The starting design was a 121-residue nanobody directed at a DUF7718 domain-containing protein from Halobacteria. Residues are numbered sequentially along each chain, without an antibody numbering scheme.

Target sequence: MTGAGDDVQYFDWVEYPHARVRVEIDKSEGRVTRFVVQLERLVNNEWSEVVRFDHEPKNPNGHDITEEGLHMDVYRESKKARVKDDFPPVPLSDAPRYCITYIRKNADQLLRRFEQWHDLNDPTTR

Starting nanobody: QVQLVESGGGLVQAGGSLRLSCAASGYTVSTYDTGWFRQAPGKEREGVAAMESYGGITLYADSVKGRFTISRDKGKNTVYLQMDSLKPEDTATYYCAAGRYSFGFGGFDQWGQGTQVTVSS

Computed backbone of the complex, before any changes:
Amino acid sequence: MTGAGDDVQYFDWVEYPHARVRVEIDKSEGRVTRFVVQLERLVNNEWSEVVRFDHEPKNPNGHDITEEGLHMDVYRESKKARVKDDFPPVPLSDAPRYCITYIRKNADQLLRRFEQWHDLNDPTTR
Amino acid sequence: QVQLVESGGGLVQAGGSLRLSCAASGYTVSTYDTGWFRQAPGKEREGVAAMESYGGITLYADSVKGRFTISRDKGKNTVYLQMDSLKPEDTATYYCAAGRYSFGFGGFDQWGQGTQVTVSS
Repeated sequence: MTGAGDDVQYFDWVEYPHARVRVEIDKSEGRVTRFVVQLERLVNNEWSEVVRFDHEPKNPNGHDITEEGLHMDVYRESKKARVKDDFPPVPLSDAPRYCITYIRKNADQLLRRFEQWHDLNDPTTR
Repeated sequence: QVQLVESGGGLVQAGGSLRLSCAASGYTVSTYDTGWFRQAPGKEREGVAAMESYGGITLYADSVKGRFTISRDKGKNTVYLQMDSLKPEDTATYYCAAGRYSFGFGGFDQWGQGTQVTVSS
């Protein structure tokens, strides 16, 4: 079994019930070929991007971290507002773990900034 | 080839204790995140306890905090679940799981066959 049997796709809570991480990892012959690691926040009953890391070399709107290095897209009002690109060199095989760890360590700051930008008073009431 | 084999399940009275073991082969417990999950008949499988490979940081479901302890023995390549103060609600098939890219109870993609735990009142 190749491809779909090795792939990883899930979300899990960062702050129930309004914030989660989405992880998608595609593999071929045991090697990572694509990934998305994305922090999401529920806004008006729709999941909105907060920050996104990706390696999607076949997607014209995606990143290729083997050429560009790791990039974090930062979203505001459902649009890519800026890109953070000052990450250390990270091999593709380690990159999904690095991104997951980054989000775990920084989730509170990323969410509070996002909520401030979107005038969200309290995650439990919005 | 990754294999996970659970053992230590059984029948125990409420208030009792059991220790589950998960012997791993095909990788080491220091390179994969490890977790324990359970599933009662007619219910969704749920996370019980997890341990990150790096640093050994642990996570527990609220329903088992203070009663269950996940641990590992790197020399034996084995992960344990110590279950104390057992309740009938803990009755389930318990599964050991492993993954390299977990977050919380998500991202576990290697699974054992399960061991039954039955807690009688």

All structures and effects on binding described here were computed, not measured.

The nanobody's CDR3 loop lay along a target strand, where Tyr101, Phe103, Phe105 and Gly106 made backbone hydrogen bonds to the target's Tyr10 and Asp12. Tyr101 and Phe103 also set their rings against strand and helix side chains. In CDR2, Glu52 formed a salt bridge with the target's Arg104, and Ser53 hydrogen-bonded to the target's Arg97.

## Step 1: Position 52

Replacing Glu52 with Leu raised the predicted affinity. The salt bridge disappeared, and leucine only grazed the target's Arg104. The binder's Tyr101 lost a hydrogen bond to the target's Ser93, but Tyr54 settled against the target's Arg97, Tyr98 and Thr101. This new packing may have outweighed the lost polar contacts. Leu52 was carried forward.

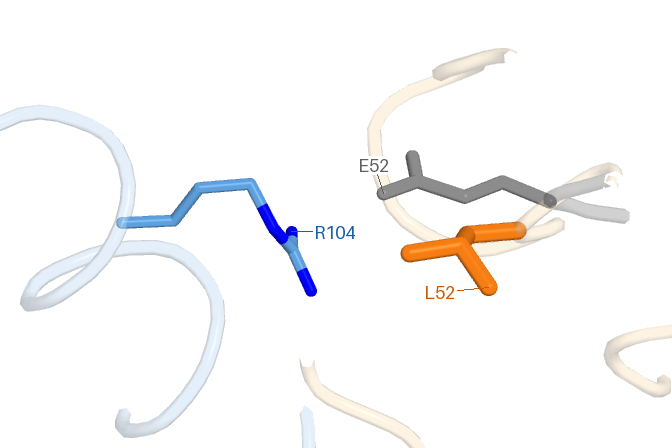
Glu52 to Leu beside Arg104, with the old side chain gray, the new one orange and target residues blue. Each close-up shows one of several predicted models, with close polar atoms joined by dashes; the text counts only contacts that most of the models share.

## Step 2: Positions 101, 103 and 106

Tyr101 to Pro, Phe103 to Gly and Gly106 to Trp gave the best design so far a large advantage in predicted binding. The variant could not be placed reliably. Tyr101 had lain against the target's Ile25, Pro96 and Arg97, and Phe103 against Tyr10, Val14, Val21 and Ile100. Losing both rings and crowding position 106 could each have contributed.

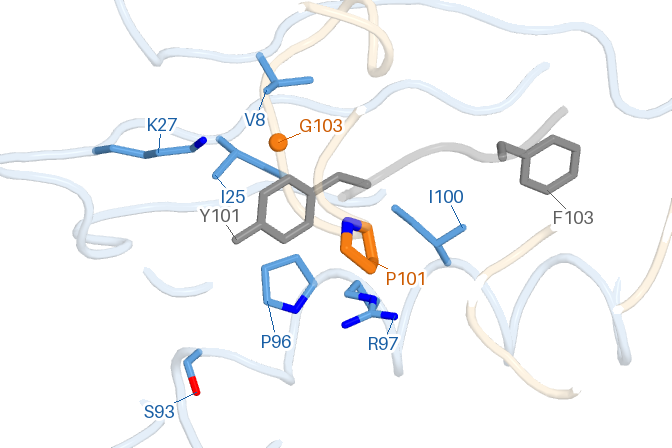
Tyr101 to Pro and Phe103 to Gly, overlaid on the earlier pose near the target's Ile25, Pro96, Arg97 and Ile100.

## Step 3: Position 106

Gly106 to Ser was predicted to be strongly affinity-lowering. Glycine had made a backbone hydrogen bond to the target's Asp12, whereas the variant had no dependable placement. Since serine is small, the site probably either lacked room for a side chain or required a backbone conformation that favors glycine.

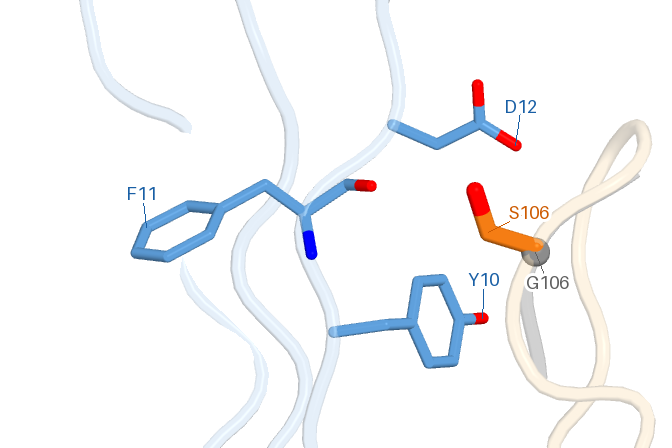
Gly106 to Ser, overlaid on the earlier pose near the target's Tyr10, Phe11 and Asp12.

## Step 4: Position 102

With Ser102 changed to Asp, predicted affinity fell sharply. Serine had made a backbone hydrogen bond to the target's Arg104, and the variant's position on the target was uncertain. Despite that arginine, a carboxylate may have been costly to bury here or repelled by the target's Asp12.

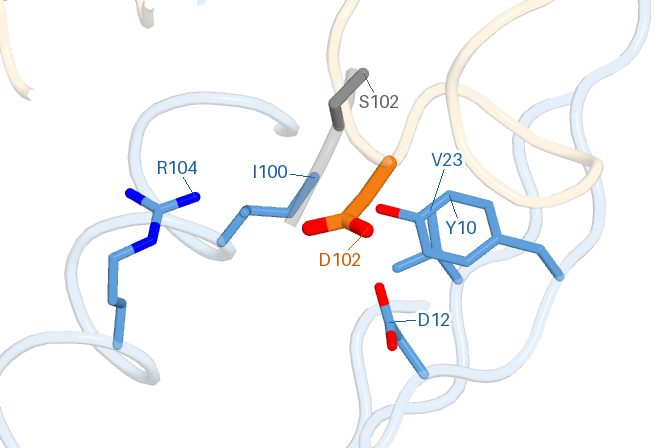
Ser102 to Asp, overlaid on the earlier pose near the target's Tyr10, Asp12 and Arg104.

## Step 5: Positions 54, 103 and 106

Tyr54 to His, Phe103 to Tyr and Gly106 to Val lost heavily to the best design so far in predicted binding. No reliable arrangement emerged. Histidine altered a ring resting on the target's helix, and tyrosine brought a hydroxyl to a largely nonpolar site. After step 3, however, Val106 alone seemed a sufficient explanation, so the other replacements could not be judged.

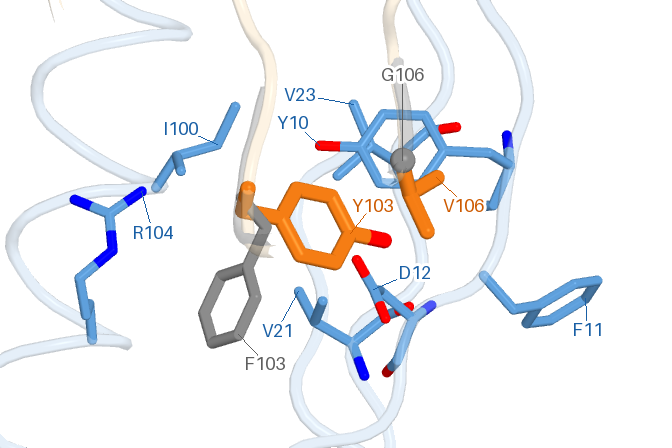
Phe103 to Tyr and Gly106 to Val, overlaid on the earlier pose near the target's Tyr10, Asp12, Val21 and Ile100.

## Step 6: Positions 52, 53 and 100

Leu52 to Glu, Ser53 to Arg and Arg100 to Leu together were predicted to preserve affinity. Leu100 removed a positive charge near the target's Arg97 and made a backbone hydrogen bond to it, but Arg53 brought another positive charge alongside. Glu52 did not regain its salt bridge. The binder's Asp33 paired with Arg97, while Tyr54 lost its packing. Gains and losses apparently cancelled, and the variant was set aside.

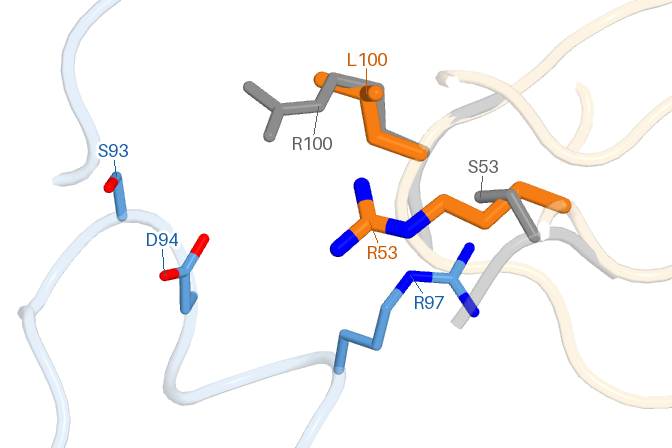
Ser53 to Arg and Arg100 to Leu near the target's Ser93, Asp94 and Arg97.

## Step 7: Positions 53 and 104

Ser53 to Phe with Gly104 to Ala increased the predicted affinity. The binder's Ala104 kept glycine's backbone hydrogen bond to the target's Asp12 and added packing against it. Ser53 had only brushed the target's Arg97, and Phe53 made no consistent contact. The added methyl group was a plausible cause, although neither replacement was tested alone. Both were carried forward.

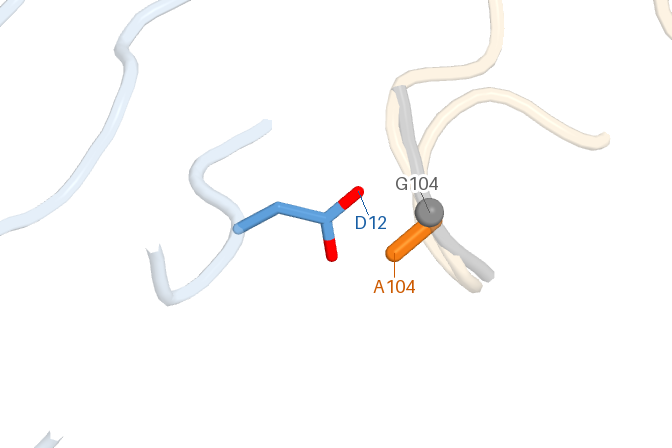
Gly104 to Ala beside the target's Asp12.

## Step 8: Position 57

Ile57 to Leu tied with the best design so far in predicted binding. Both isomers rested against the target's Arg104, suggesting that branching mattered little at this CDR2 position. Isoleucine stayed.

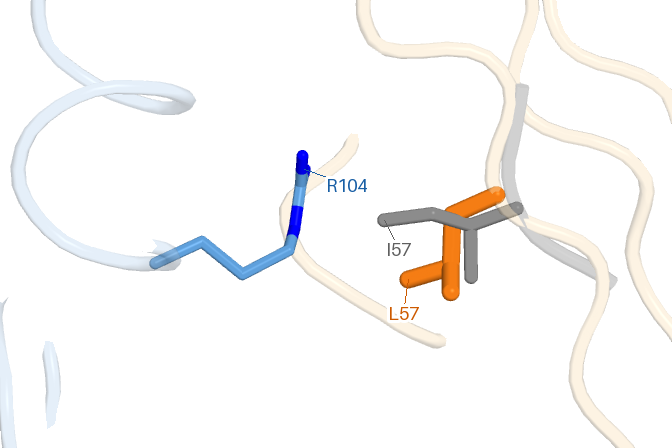
Ile57 to Leu beside the target's Arg104.

## Step 9: Positions 32, 57 and 100

Tyr32 to Trp, Ile57 to Leu and Arg100 to Tyr were classed together as neutral for predicted affinity. In place of a like charge, Tyr100 offered the target's Arg97 packing and hydrogen bonds through backbone and side chain. The binder's Thr31 and Asp33 also engaged Arg97, Trp32 newly grazed it, and Leu57 kept the contact with the target's Arg104. The contacts did not explain the lack of gain, and the variant was not kept.

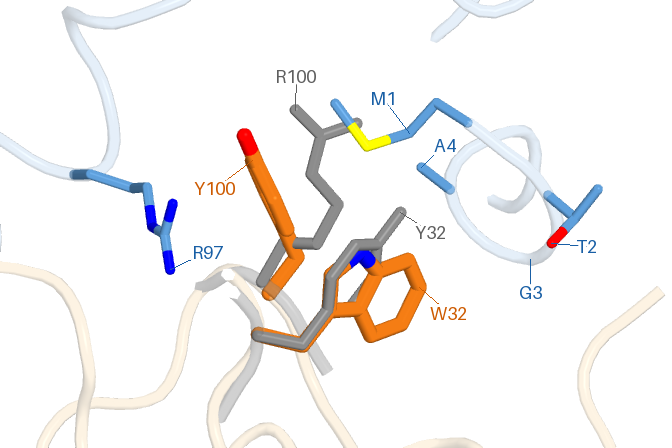
Arg100 to Tyr and Tyr32 to Trp near the target's Arg97 and Met1 to Ala4.

## Step 10: Position 101

Tyr101 to Arg sent the predicted affinity steeply down and left no trustworthy pose. The ring had fitted among the target's Ile25, Lys27, Pro96 and Arg97. Arginine probably matched this nonpolar surface poorly while placing a positive charge between basic residues.

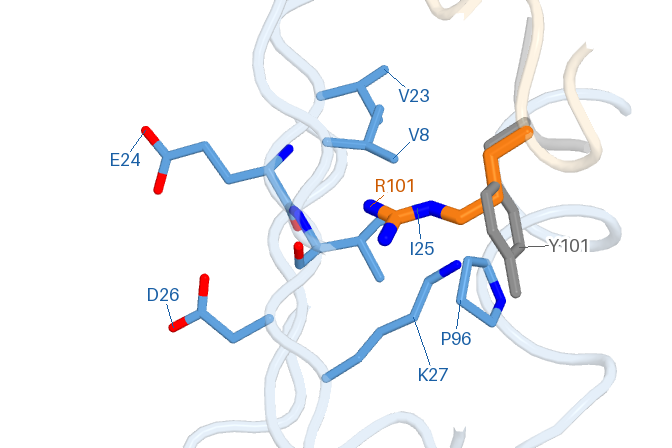
Tyr101 to Arg, overlaid on the earlier pose near the target's Ile25, Lys27 and Pro96.

## Step 11: Position 57

Ile57 to Met was level with the best design so far in predicted binding. Methionine also lay against the target's Arg104, so a flexible nonpolar chain seemed to serve as well as a branched one. Isoleucine again stayed.

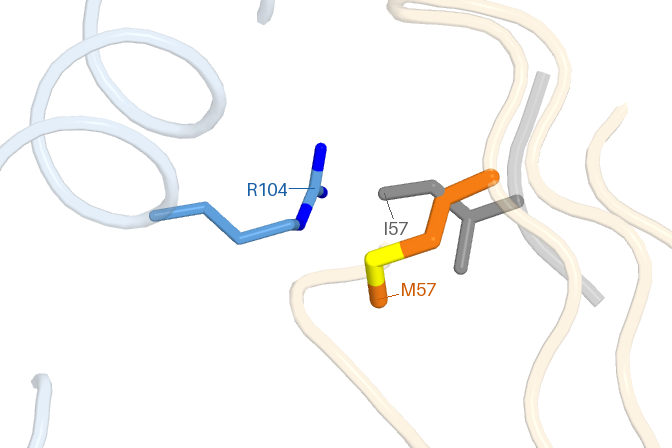
Ile57 to Met beside the target's Arg104.

## Step 12: Positions 101, 103 and 107

Tyr101 to Leu, Phe103 to Lys and Gly107 to Pro were predicted to be severely affinity-lowering. The variant had no reliable placement. Leucine removed one aromatic ring, lysine put a charge where the other had met hydrophobic residues, and proline constrained a position that had lightly touched the target's Val8 and Tyr10. Their effects could not be separated.

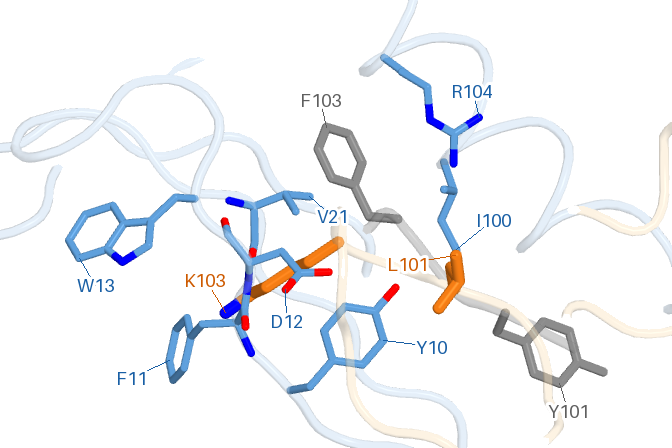
Phe103 to Lys and Tyr101 to Leu, overlaid on the earlier pose near the target's Tyr10, Val21, Ile100 and Arg104.

## Step 13: Positions 101 and 103

With Tyr101 changed to Glu and Phe103 to Pro, predicted affinity dropped greatly. Again the complex was poorly defined. Both rings were gone, and proline lacks the amide hydrogen used in strand pairing, so packing and backbone bonding to the target's Tyr10 may both have suffered.

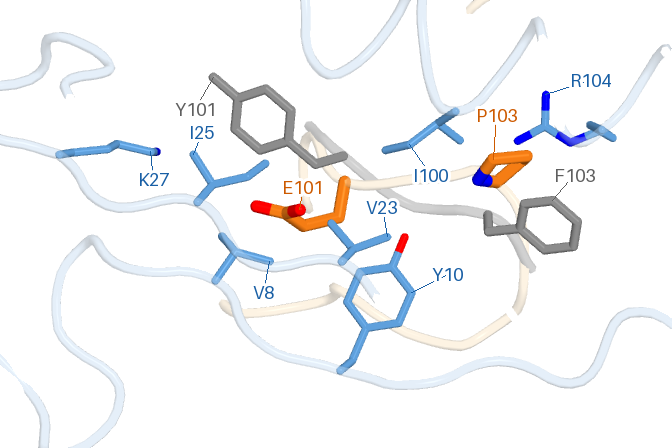
Phe103 to Pro and Tyr101 to Glu, overlaid on the earlier pose near the target's Tyr10, Ile25, Ile100 and Arg104.

## Step 14: Positions 33, 57 and 100

Asp33 to Ser, Ile57 to Leu and Arg100 to Tyr outperformed the best design so far in predicted binding. Tyr100 and Thr31 engaged the target's Arg97 as in step 9, and Leu57 stayed against the target's Arg104. The binder's Phe53 reached the target's Ile100, while Tyr54 left Arg97 and Tyr98 and gained Lys105. Tyr101 lost contact with the target's Lys27.

Neither Asp33 nor Ser33 touched the target consistently, so any benefit there was presumably indirect. This variant also differed from step 9 in retaining Tyr32, so no single replacement could be credited. All three were carried forward.

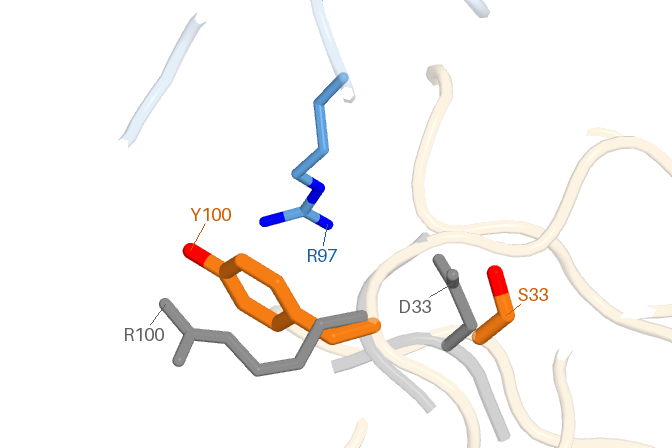
Arg100 to Tyr and Asp33 to Ser near the target's Arg97.

## Step 15: Position 59

Leu59 to Val was predicted to preserve affinity. Leucine had only skimmed the target's Arg104, and the shorter valine made no lasting contact, suggesting a peripheral position. Leucine was retained.

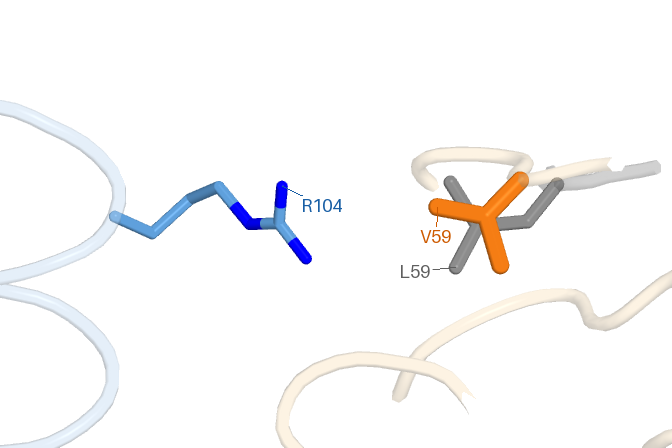
Leu59 to Val near the target's Arg104.

## The final design and the target's preferences

The best design overall came from step 14 and carried Ser33, Leu52, Phe53, Leu57, Tyr100 and Ala104. Its interface was modelled with confidence, and its predicted binding was far better than that of the starting design.

Final nanobody: QVQLVESGGGLVQAGGSLRLSCAASGYTVSTYSTGWFRQAPGKEREGVAAMLFYGGLTLYADSVKGRFTISRDKGKNTVYLQMDSLKPEDTATYYCAAGYYSFAFGGFDQWGQGTQVTVSS

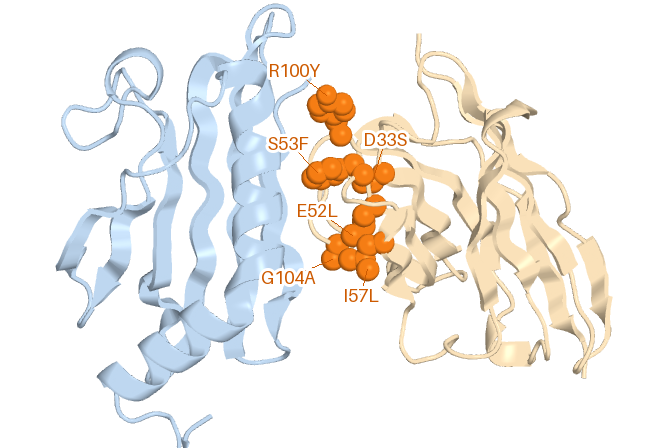
The final complex, with the target pale blue, the binder pale orange and side chains that differ from the start as orange spheres.

The predictions favored a CDR3 that bonded through its backbone to the target's Tyr10 and Asp12, with Tyr101 against Ile25, Pro96 and Arg97, and Phe103 among Tyr10, Val14, Val21 and Ile100. They favored serine over aspartate at binder position 102 and glycine at 106, while 104 accommodated alanine.

Along the target's helix, the favored combination used uncharged side chains: Tyr100 against Arg97, Phe53 and Tyr54 across the helical surface, and Leu52 in place of a salt bridge. Position 57 accepted isoleucine, leucine or methionine. The predictions argued against a side chain at 106, arginine at 101 and aspartate at 102, and every variant lacking Tyr101 or Phe103 fared far worse, although Phe103 was never replaced alone.